# Designing a nanobody against a DUF2935 protein

Our target is a DUF2935 domain-containing protein from Neobacillus massiliamazoniensis, possibly one domain of it: MTPTFFNHMVNETEEAMRVFAALTSSQLPSPGPTIHQHLLWLQTAYGHAAGLTDEFDLVEKSWKNKSSEFEWYFQTFYIKAVGLAGYMRTQLAEFPALRRFNQEVNTILLLFMKFLSEVEELFAGKELQATFSQLILDHMYREECYYLTKLSQAAAGVPCPNCDPTKPRAGY

Our starting nanobody, numbered sequentially along its chain, is: QVQLVESGGGLVQAGGSLRLSCAASGFTSPRRLTYWYRQAPGKEREWVAAIGWRIPLTEYADSVKGRFTISRDNAKNTVYLQMNSLKPEDTAVYYCYVRSRGSYWGQGTQVTVSA

Backbone model:
């Protein structure tokens, strides 16, 4: 497991513990500001893309190039999120740049989830050489779906995603 | 200098079709996400469709799925939006938007769909 994947698991565990703590105290968990969701989950998305790049076999250069392009976009979006977080110290509400950023993130996540579905399908059909598993690909997909769900709850301009983060996509 | 030039807007009757173009110049990187957005009078700008440069994947807003198709011609550095089965609700200024290292907007092209 790479350090990037380990950091994902820690972040996911921390979010789950926060939700459980809220539920056991009879309090509903708050969604938090959208910028906090971005700072948390863009690192996770970057780690998913970087992990795919590392785990595609060397002969799968075309697929490595595609996942590497997602790495670059997620890193670029994370840097933007850090910049926007600086503005939040002086503005405690939504502003136009953040609304546009929320829509951009929604779009890149939908594209990445479609990419994960394509990889998953080809891997299940034994048409790709890689060291990841179908279980890991489904986990990545559901975490991106969770990110979109949190974003749609916190941002009025982001539609509720057409996915369920609690349901494994690998069927019987 | 980066430039985005939209074209292909106009007046069309409901049920008709239009093809919008976004010609890009001045980019030094192939890593570009290209989006179409639209803004109707009195409404906020909304996302319509997106396409990557090396990633051949596309996505669409629910309101246009099945009617609109985004595509690209890399030799011409141009992204297209084919709009079919147009409805009066599609009336808006359509904007090309590119995310690379920076972000860039075109000036927009008007699409008007009459009943």
């Amino acid at each position: 497991m790479t350090p990037t994947f380990f950091n994902h698991m820690v972040n996911e565990t921390e979010e789950a513990m926060r939700v459980f703590a809220a539920l056991t105290s009879s309090q509903l968990p708050s969604p938090g500001p959208t910028i906090h969701q971005h700072l948390l989950w863009l690192q996770t998305a970057y780690g998913h893309a970087a992990g795919l790049t590392d785990e595609f076999d060397l002969v799968e250069k075309s697929w490595k190039n595609k996942s590497s392009e997602f790495e670059w976009y997620f890193q670029t979006f994370y840097i933007k999120a850090v910049g926007l977080a600086g503005y939040m110290r002086t503005q405690l509400a939504e502003f136009p740049a953040l609304r546009r950023f929320n829509q951009e993130v929604n779009t890149i996540l939908l594209l990445f989830m479609k990419f994960l579905s394509e990889v998953e399908e080809l891997f299940a059909g034994k048409e790709l050489q890689a060291t990841f598993s179908q279980l890991i690909l489904d986990h990545m997909y559901r975490e991106e779906c969770y990110y979109l769900t949190k974003l749609s709850q916190a941002a009025a301009g982001v539609p509720c995603p057409n996915c369920d983060p609690t349901k494994p996509r690998a069927g019987y | 200098q980066v430039q985005l030039v939209e074209s292909g807007g106009g007046l069309v009757q409901a049920g008709g079709s239009l093809r919008l173009s976004c010609a890009a110049s001045g980019f030094t990187s192939p890593r570009r996400l290209t989006y179409w957005y639209r803004q109707a009078p009195g409404k906020e700008r909304e996302w319509v469709a997106a396409i990557g440069w090396r990633i051949p994947l596309t996505e669409y807003a629910d309101s246009v799925k099945g009617r609109f198709t985004i595509s690209r011609d890399n030799a011409k550095n141009t992204v297209y939006l084919q709009m079919n089965s147009l409805k009066p609700e599609d009336t808006a200024v359509y904007y090309c938007y590119v995310r690379s290292r920076g972000s860039y907007w075109g000036q927009g092209t008007q699409v008007t769909v009459s009943a």

Every structure and binding outcome here comes from prediction, and none from measurement.

## The CDR3 and CDR2 loops

We begin with S to N at position 100, in the binder's CDR3. The prediction is a looser binder than the starting design. Serine only grazes the target's W72 and T76, and asparagine does the same. Elsewhere, the binder's W53 gains a backbone hydrogen bond to target E69, so the contacts don't explain the decline. The start remains our working design.

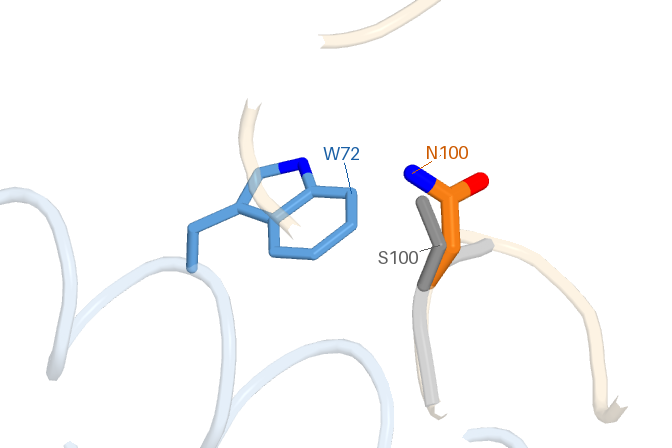
S to N at position 100 beside target W72, with the old side chain in gray, the new one in orange and the target in blue. The close-ups each come from a single predicted structure, whose polar contacts are dashed; some don't hold up in repeat predictions, and the text doesn't count them.

Round two combines R to H at position 54, S to I at position 100 and R to H at position 101. Together they are predicted to make the nanobody bind far worse, with no reliable placement on the target. In the working design, R54 in CDR2 lies against target E69, and R101 in CDR3 against target W72. Histidine is shorter and mostly uncharged, so it may replace arginine poorly beside an acid or an aromatic ring, but we cannot single out one mutation.

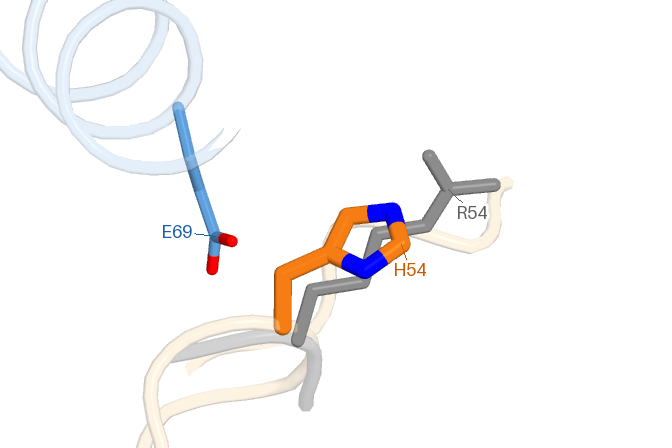
R to H at position 54, with target E69.

Round three is Y to D at position 97, in CDR3. The modelled hold on the target is much looser, and the complex has no dependable structure. The tyrosine rests against target E104 and hydrogen bonds to it. Aspartate has neither the ring nor the donor, and it brings a negative charge toward another, a plausible reason for the loss.

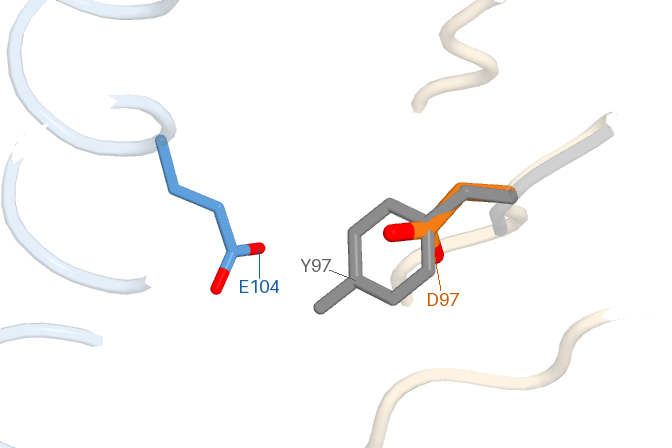
Y to D at position 97 near target E104, with the variant laid onto the earlier pose.

Round four makes three mutations in CDR2: I to L at position 55, L to Y at position 57 and T to R at position 58. The computed effect on binding is strongly unfavorable, and the binder's position becomes uncertain. Originally, I55 touches the target's E69, F70 and Y73, L57 sits against its L111, K114 and F115, and T58 makes a backbone hydrogen bond to its K114. Bulkier groups may crowd this largely hydrophobic surface, and arginine could repel the lysine, though we cannot separate these effects.

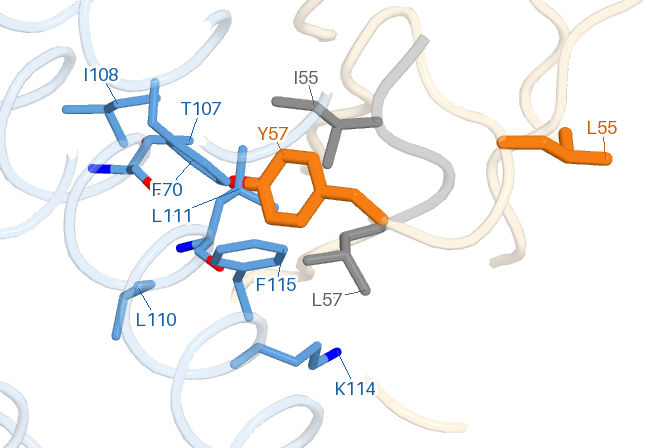
L to Y at position 57 and I to L at position 55, laid onto the earlier pose near target F70, L111, K114 and F115.

## CDR1 and the base of CDR3

Round five is S to F at position 29, in CDR1. Predicted affinity declines relative to the working design. Neither residue keeps a steady contact with the target, but the surroundings shift. The binder's R31 and R101 leave target W72, while its R32 settles against target W72 and Y73. The backbone hydrogen bond to Y73 passes from binder R32 to L33. The large ring may act indirectly, by rearranging the loop.

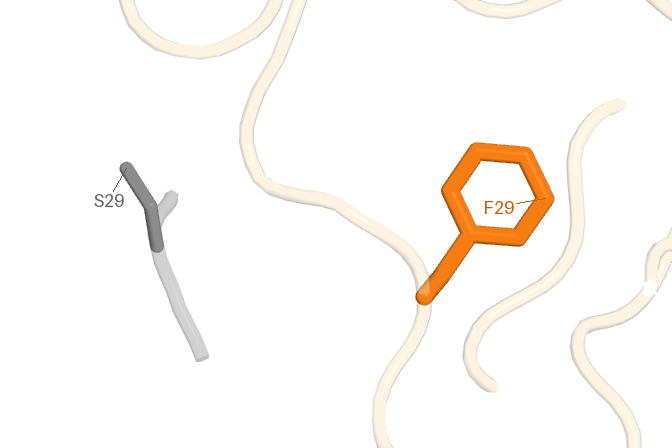
S to F at position 29, with the old binder laid onto the new pose and no target residue close enough to draw.

Round six is S to E at position 103, in CDR3. This binder is predicted to be tighter than the working design. Serine has no steady partner, whereas the longer, negatively charged glutamate forms a salt bridge with target K80. That lysine lay near the binder's positive R99 in the starting complex, so an acid may suit this spot particularly well. The binder's P56 also picks up target K66. We carry E103 forward.

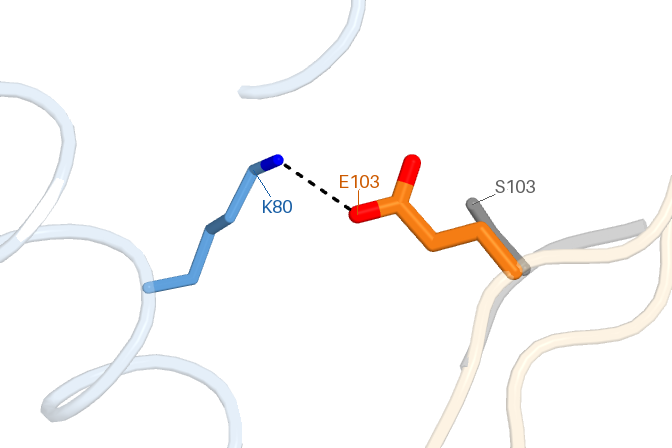
S to E at position 103, with target K80.

## Around the target's E104 and K114

Round seven brings Y to A at position 35, E to I at position 59 and R to H at position 99. In the model, these make it bind far worse, leaving no trustworthy arrangement of the two proteins. Beforehand, Y35 in CDR1 covers target E104 and T107, E59 in CDR2 forms a salt bridge with target K114, and R99 in CDR3 forms one with target E104. Giving up those charge pairs and a ring together may be too much, but each mutation's share is unknown.

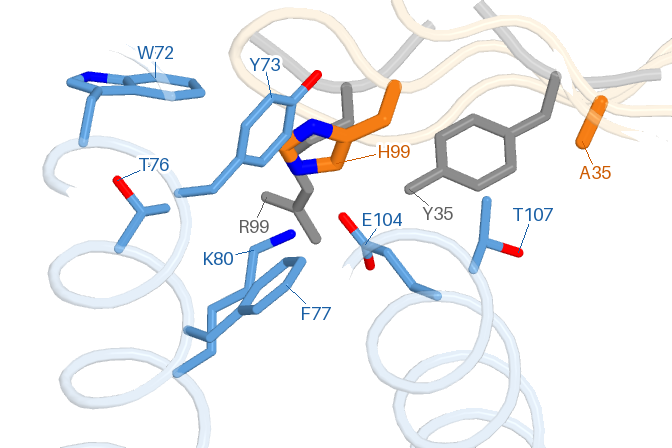
R to H at position 99 and Y to A at position 35, with target residues including F77, K80, E104 and T107.

Round eight combines S to F at position 29, T to S at position 58 and E to A at position 103. The predicted grip is looser than the working design's. Serine keeps the hydrogen bond to target K114, as we might expect for a bond made through the backbone. Alanine loses the salt bridge to target K80, and CDR1 shifts much as it did in round five. The earlier single mutations make positions 29 and 103 the likelier causes.

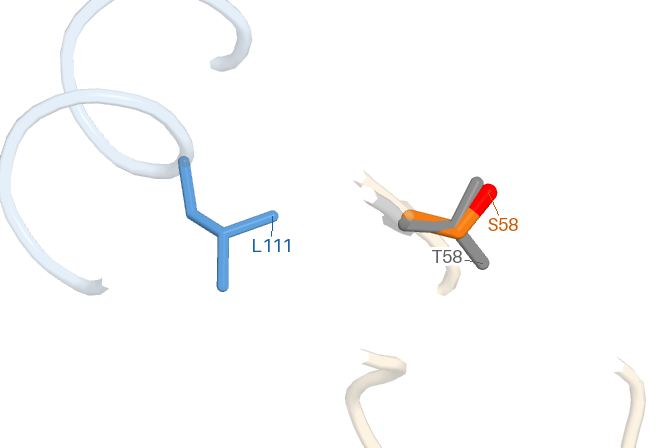
T to S at position 58, with target L111.

Round nine is R to L at position 99. The modelled effect on binding is unfavorable. Leucine keeps the contact with target F77 and adds T76, but cannot make the salt bridge to E104. Hydrogen bonds appear elsewhere, while the one from binder R32 to target Y73 disappears. In this setting, the lost charge pair and the accompanying shifts may outweigh the added hydrophobic contact.

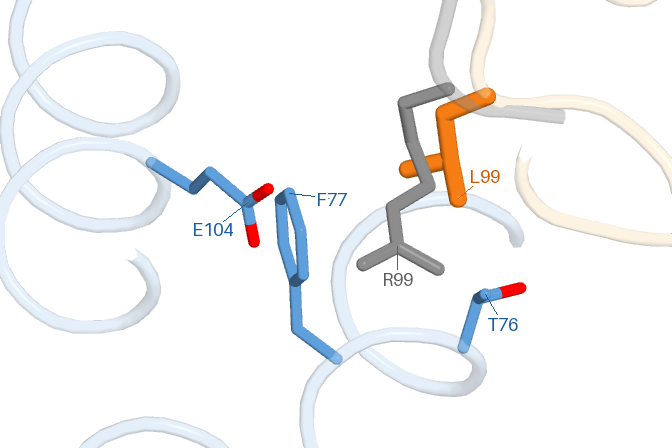
R to L at position 99, with target T76, F77 and E104.

Round ten returns to Y to D at position 97, now in the design carrying E103. Computed affinity falls sharply, and again the binder cannot be placed reliably. The tyrosine's hydrogen bond and contact with target E104 are at stake as before, and the acid at binder position 103 does not make up for the change.

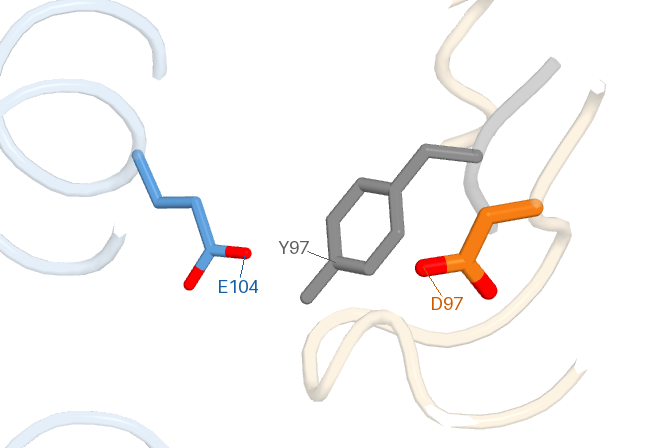
Y to D at position 97, with target E104.

## The surface around the target's F70 and Y73

Round eleven is I to K at position 55, in CDR2. We get a prediction of a much looser binder. Isoleucine nestles against target E69 and F70. Lysine gives up those contacts and ends up near target K66, which the binder's P56 no longer touches. Trading a hydrophobic fit for like charges side by side probably accounts for the drop.

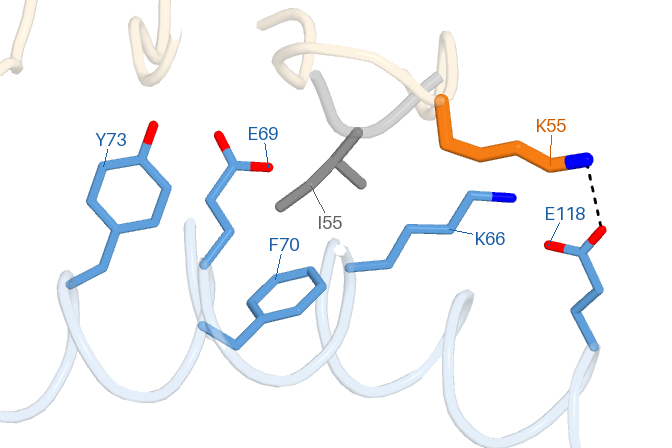
I to K at position 55, with target K66, E69, F70, Y73 and E118.

Round twelve combines R to Y at position 32, L to M at position 33 and R to F at position 101. The set is expected to make it bind far worse. In CDR1, R32's backbone hydrogen bond to target Y73 gives way to a glancing touch. Methionine keeps leucine's contacts with target Y73 and I108 and reaches L111, while phenylalanine in CDR3 keeps target W72 and adds T76. Yet binder R31 loses target E69, among other shifts. Extra hydrophobic contact is no guarantee of a gain, and the cause here stays unresolved.

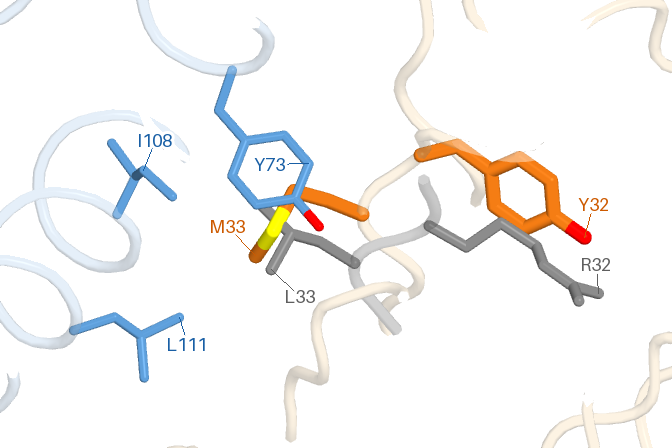
L to M at position 33 and R to Y at position 32, with target Y73, I108 and L111.

Round thirteen makes P to Q at position 56, E to W at position 59 and Y to Q at position 97. The computed hold is far looser, with no convincing docked structure. In the working design, P56 touches target K66, E59 pairs with target K114 while lying along L110 and L111, and Y97 hydrogen bonds to target E104. Tryptophan cannot make that salt bridge and may be too bulky, while glutamine lacks tyrosine's ring. Any of the three mutations could contribute.

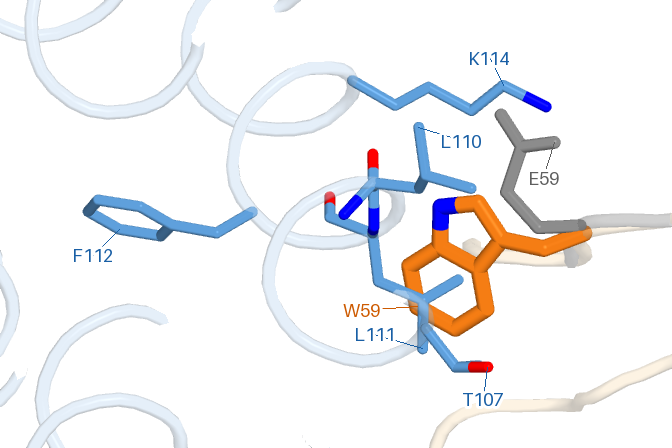
E to W at position 59, laid onto the earlier pose near target T107, L110, L111, F112 and K114.

Round fourteen is G to L at position 52, in CDR2. The predicted effect on binding is favorable. Glycine has no side chain and no steady contact, whereas leucine reaches the target's F70, Y73 and L111. It appears to fill unused space against a hydrophobic patch. Neighboring contacts adjust, with binder I55 taking over target K66 from P56. L52 joins E103 in the working design.

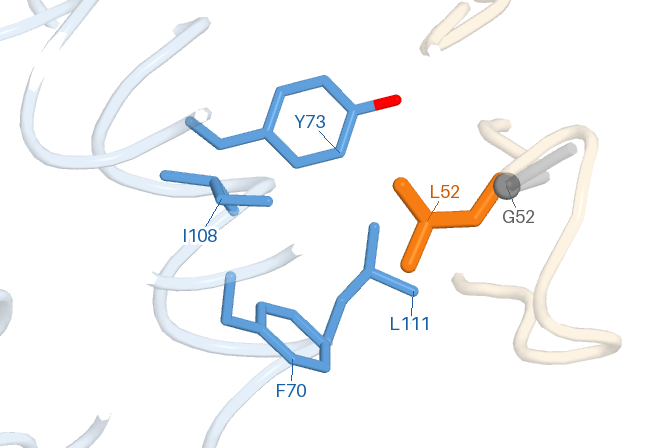
G to L at position 52, with target F70, Y73, I108 and L111.

## CDR1 and its neighbors

Round fifteen is L to I at position 33. Modelled affinity is on par with the working design. Isoleucine keeps the contacts with target Y73 and I108 and adds F77, while binder R54 slips off target E69. Either hydrophobic shape seems to suit this site, and the working design stays as it is.

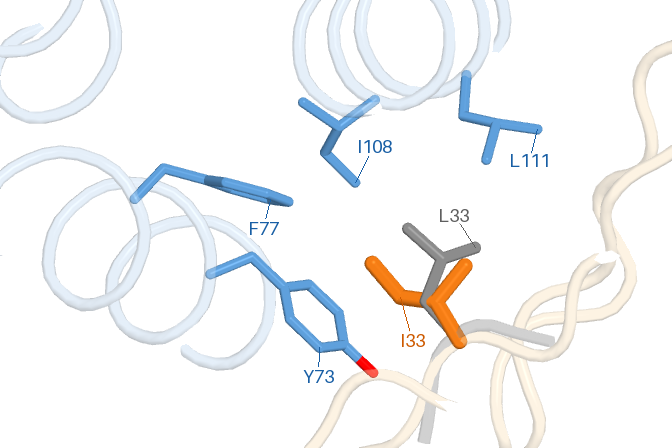
L to I at position 33, with target Y73, F77, I108 and L111.

Round sixteen combines L to I at position 33, Y to N at position 35 and P to G at position 56. The result is likely a tighter binder, by prediction. I33 now lies against target Y73 and F77, without I108. Asparagine gives up tyrosine's hydrogen bond to the backbone of target E104 and only brushes T107. Position 56 has no steady contact before or after. Elsewhere, binder R31 gains target Y73, and binder E103 forms a salt bridge with target R100.

A smaller side chain and a more flexible CDR2 may let the binder settle differently. Since I33 alone made no clear difference, the gain probably involves the other mutations or the combination. We carry all three forward.

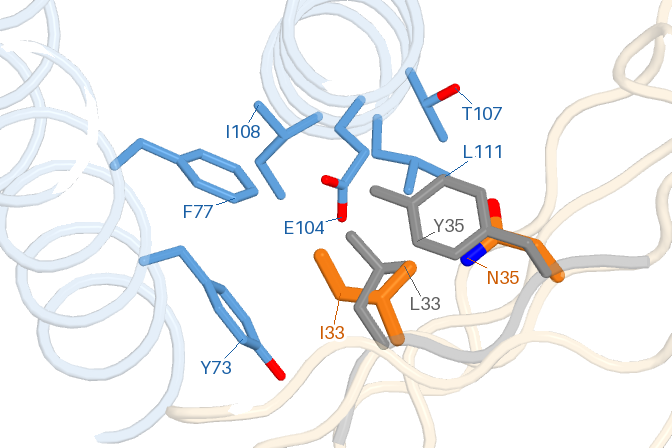
L to I at position 33 and Y to N at position 35, with target residues including Y73, F77, E104 and T107.

Round seventeen brings R to Q at position 31, R to L at position 99 and R to K at position 101. The nanobody is predicted to bind about as well as the working design. Glutamine preserves the contacts with target E69, W72 and Y73, and lysine stays against W72. Leucine touches target F77 and E104, losing the salt bridge to E104 but also the like-charge encounter with K80. Binder E103 loses its bridge to target R100. Leucine's cost in round nine thus either depends on context or is offset here. We keep the working design.

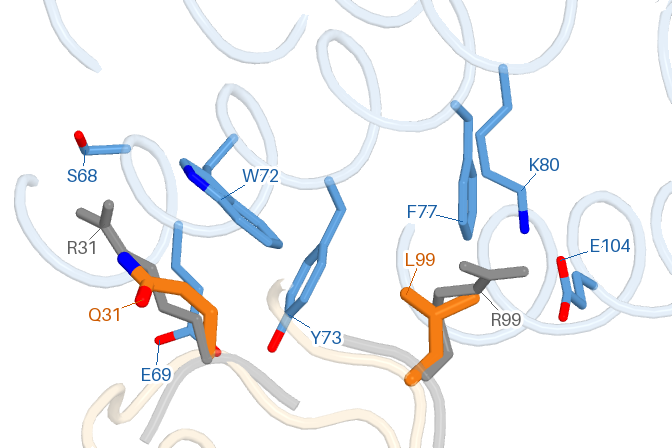
R to Q at position 31 and R to L at position 99, with target residues including E69, W72, Y73, F77, K80 and E104.

## What the target asks of a binder

The best design overall comes from round sixteen and carries I33, N35, L52, G56 and E103. It is predicted to bind far better than the start, with a confidently modelled interface. Its sequence is: QVQLVESGGGLVQAGGSLRLSCAASGFTSPRRITNWYRQAPGKEREWVAAILWRIGLTEYADSVKGRFTISRDNAKNTVYLQMNSLKPEDTAVYYCYVRSRGEYWGQGTQVTVSA

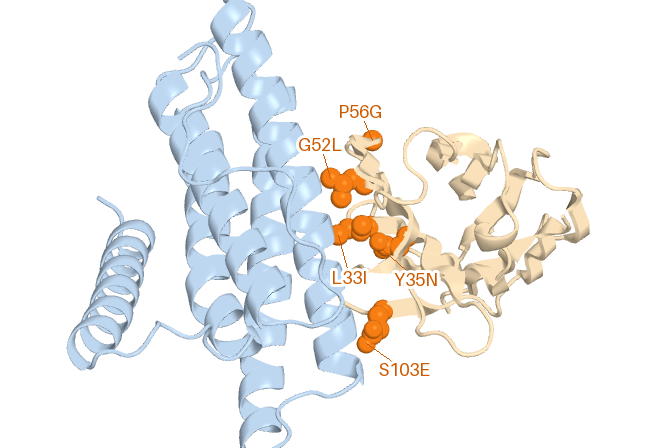
The whole final complex, with the target in pale blue, the binder in pale orange and side chains that differ from the start as orange spheres.

The predictions favor hydrophobic side chains against the target's helical face. That means leucine at binder position 52 for target F70, Y73 and L111, isoleucine at 55 beside F70, and leucine or isoleucine at 33 against Y73. The binder's L57 extends this surface to target F115.

Around it, they favor complementary polar groups. Binder Y97 hydrogen bonds to target E104, and an acid at binder position 103 finds a basic partner, first target K80 and finally R100. The binder's R54, E59 and R99 pair with target E69, K114 and E104 respectively, though R54 and E59 are never tested alone and R99 can be replaced in some company. Binder positions 32 and 58 contribute backbone hydrogen bonds, while long polar side chains at 31 and 101 lie against target W72.

Above all, the predictions argue against aspartate at binder position 97 and lysine at 55, each of which brings a charge toward a like one. They also disfavor phenylalanine at 29 and asparagine at 100, although neither position makes much direct contact with the target.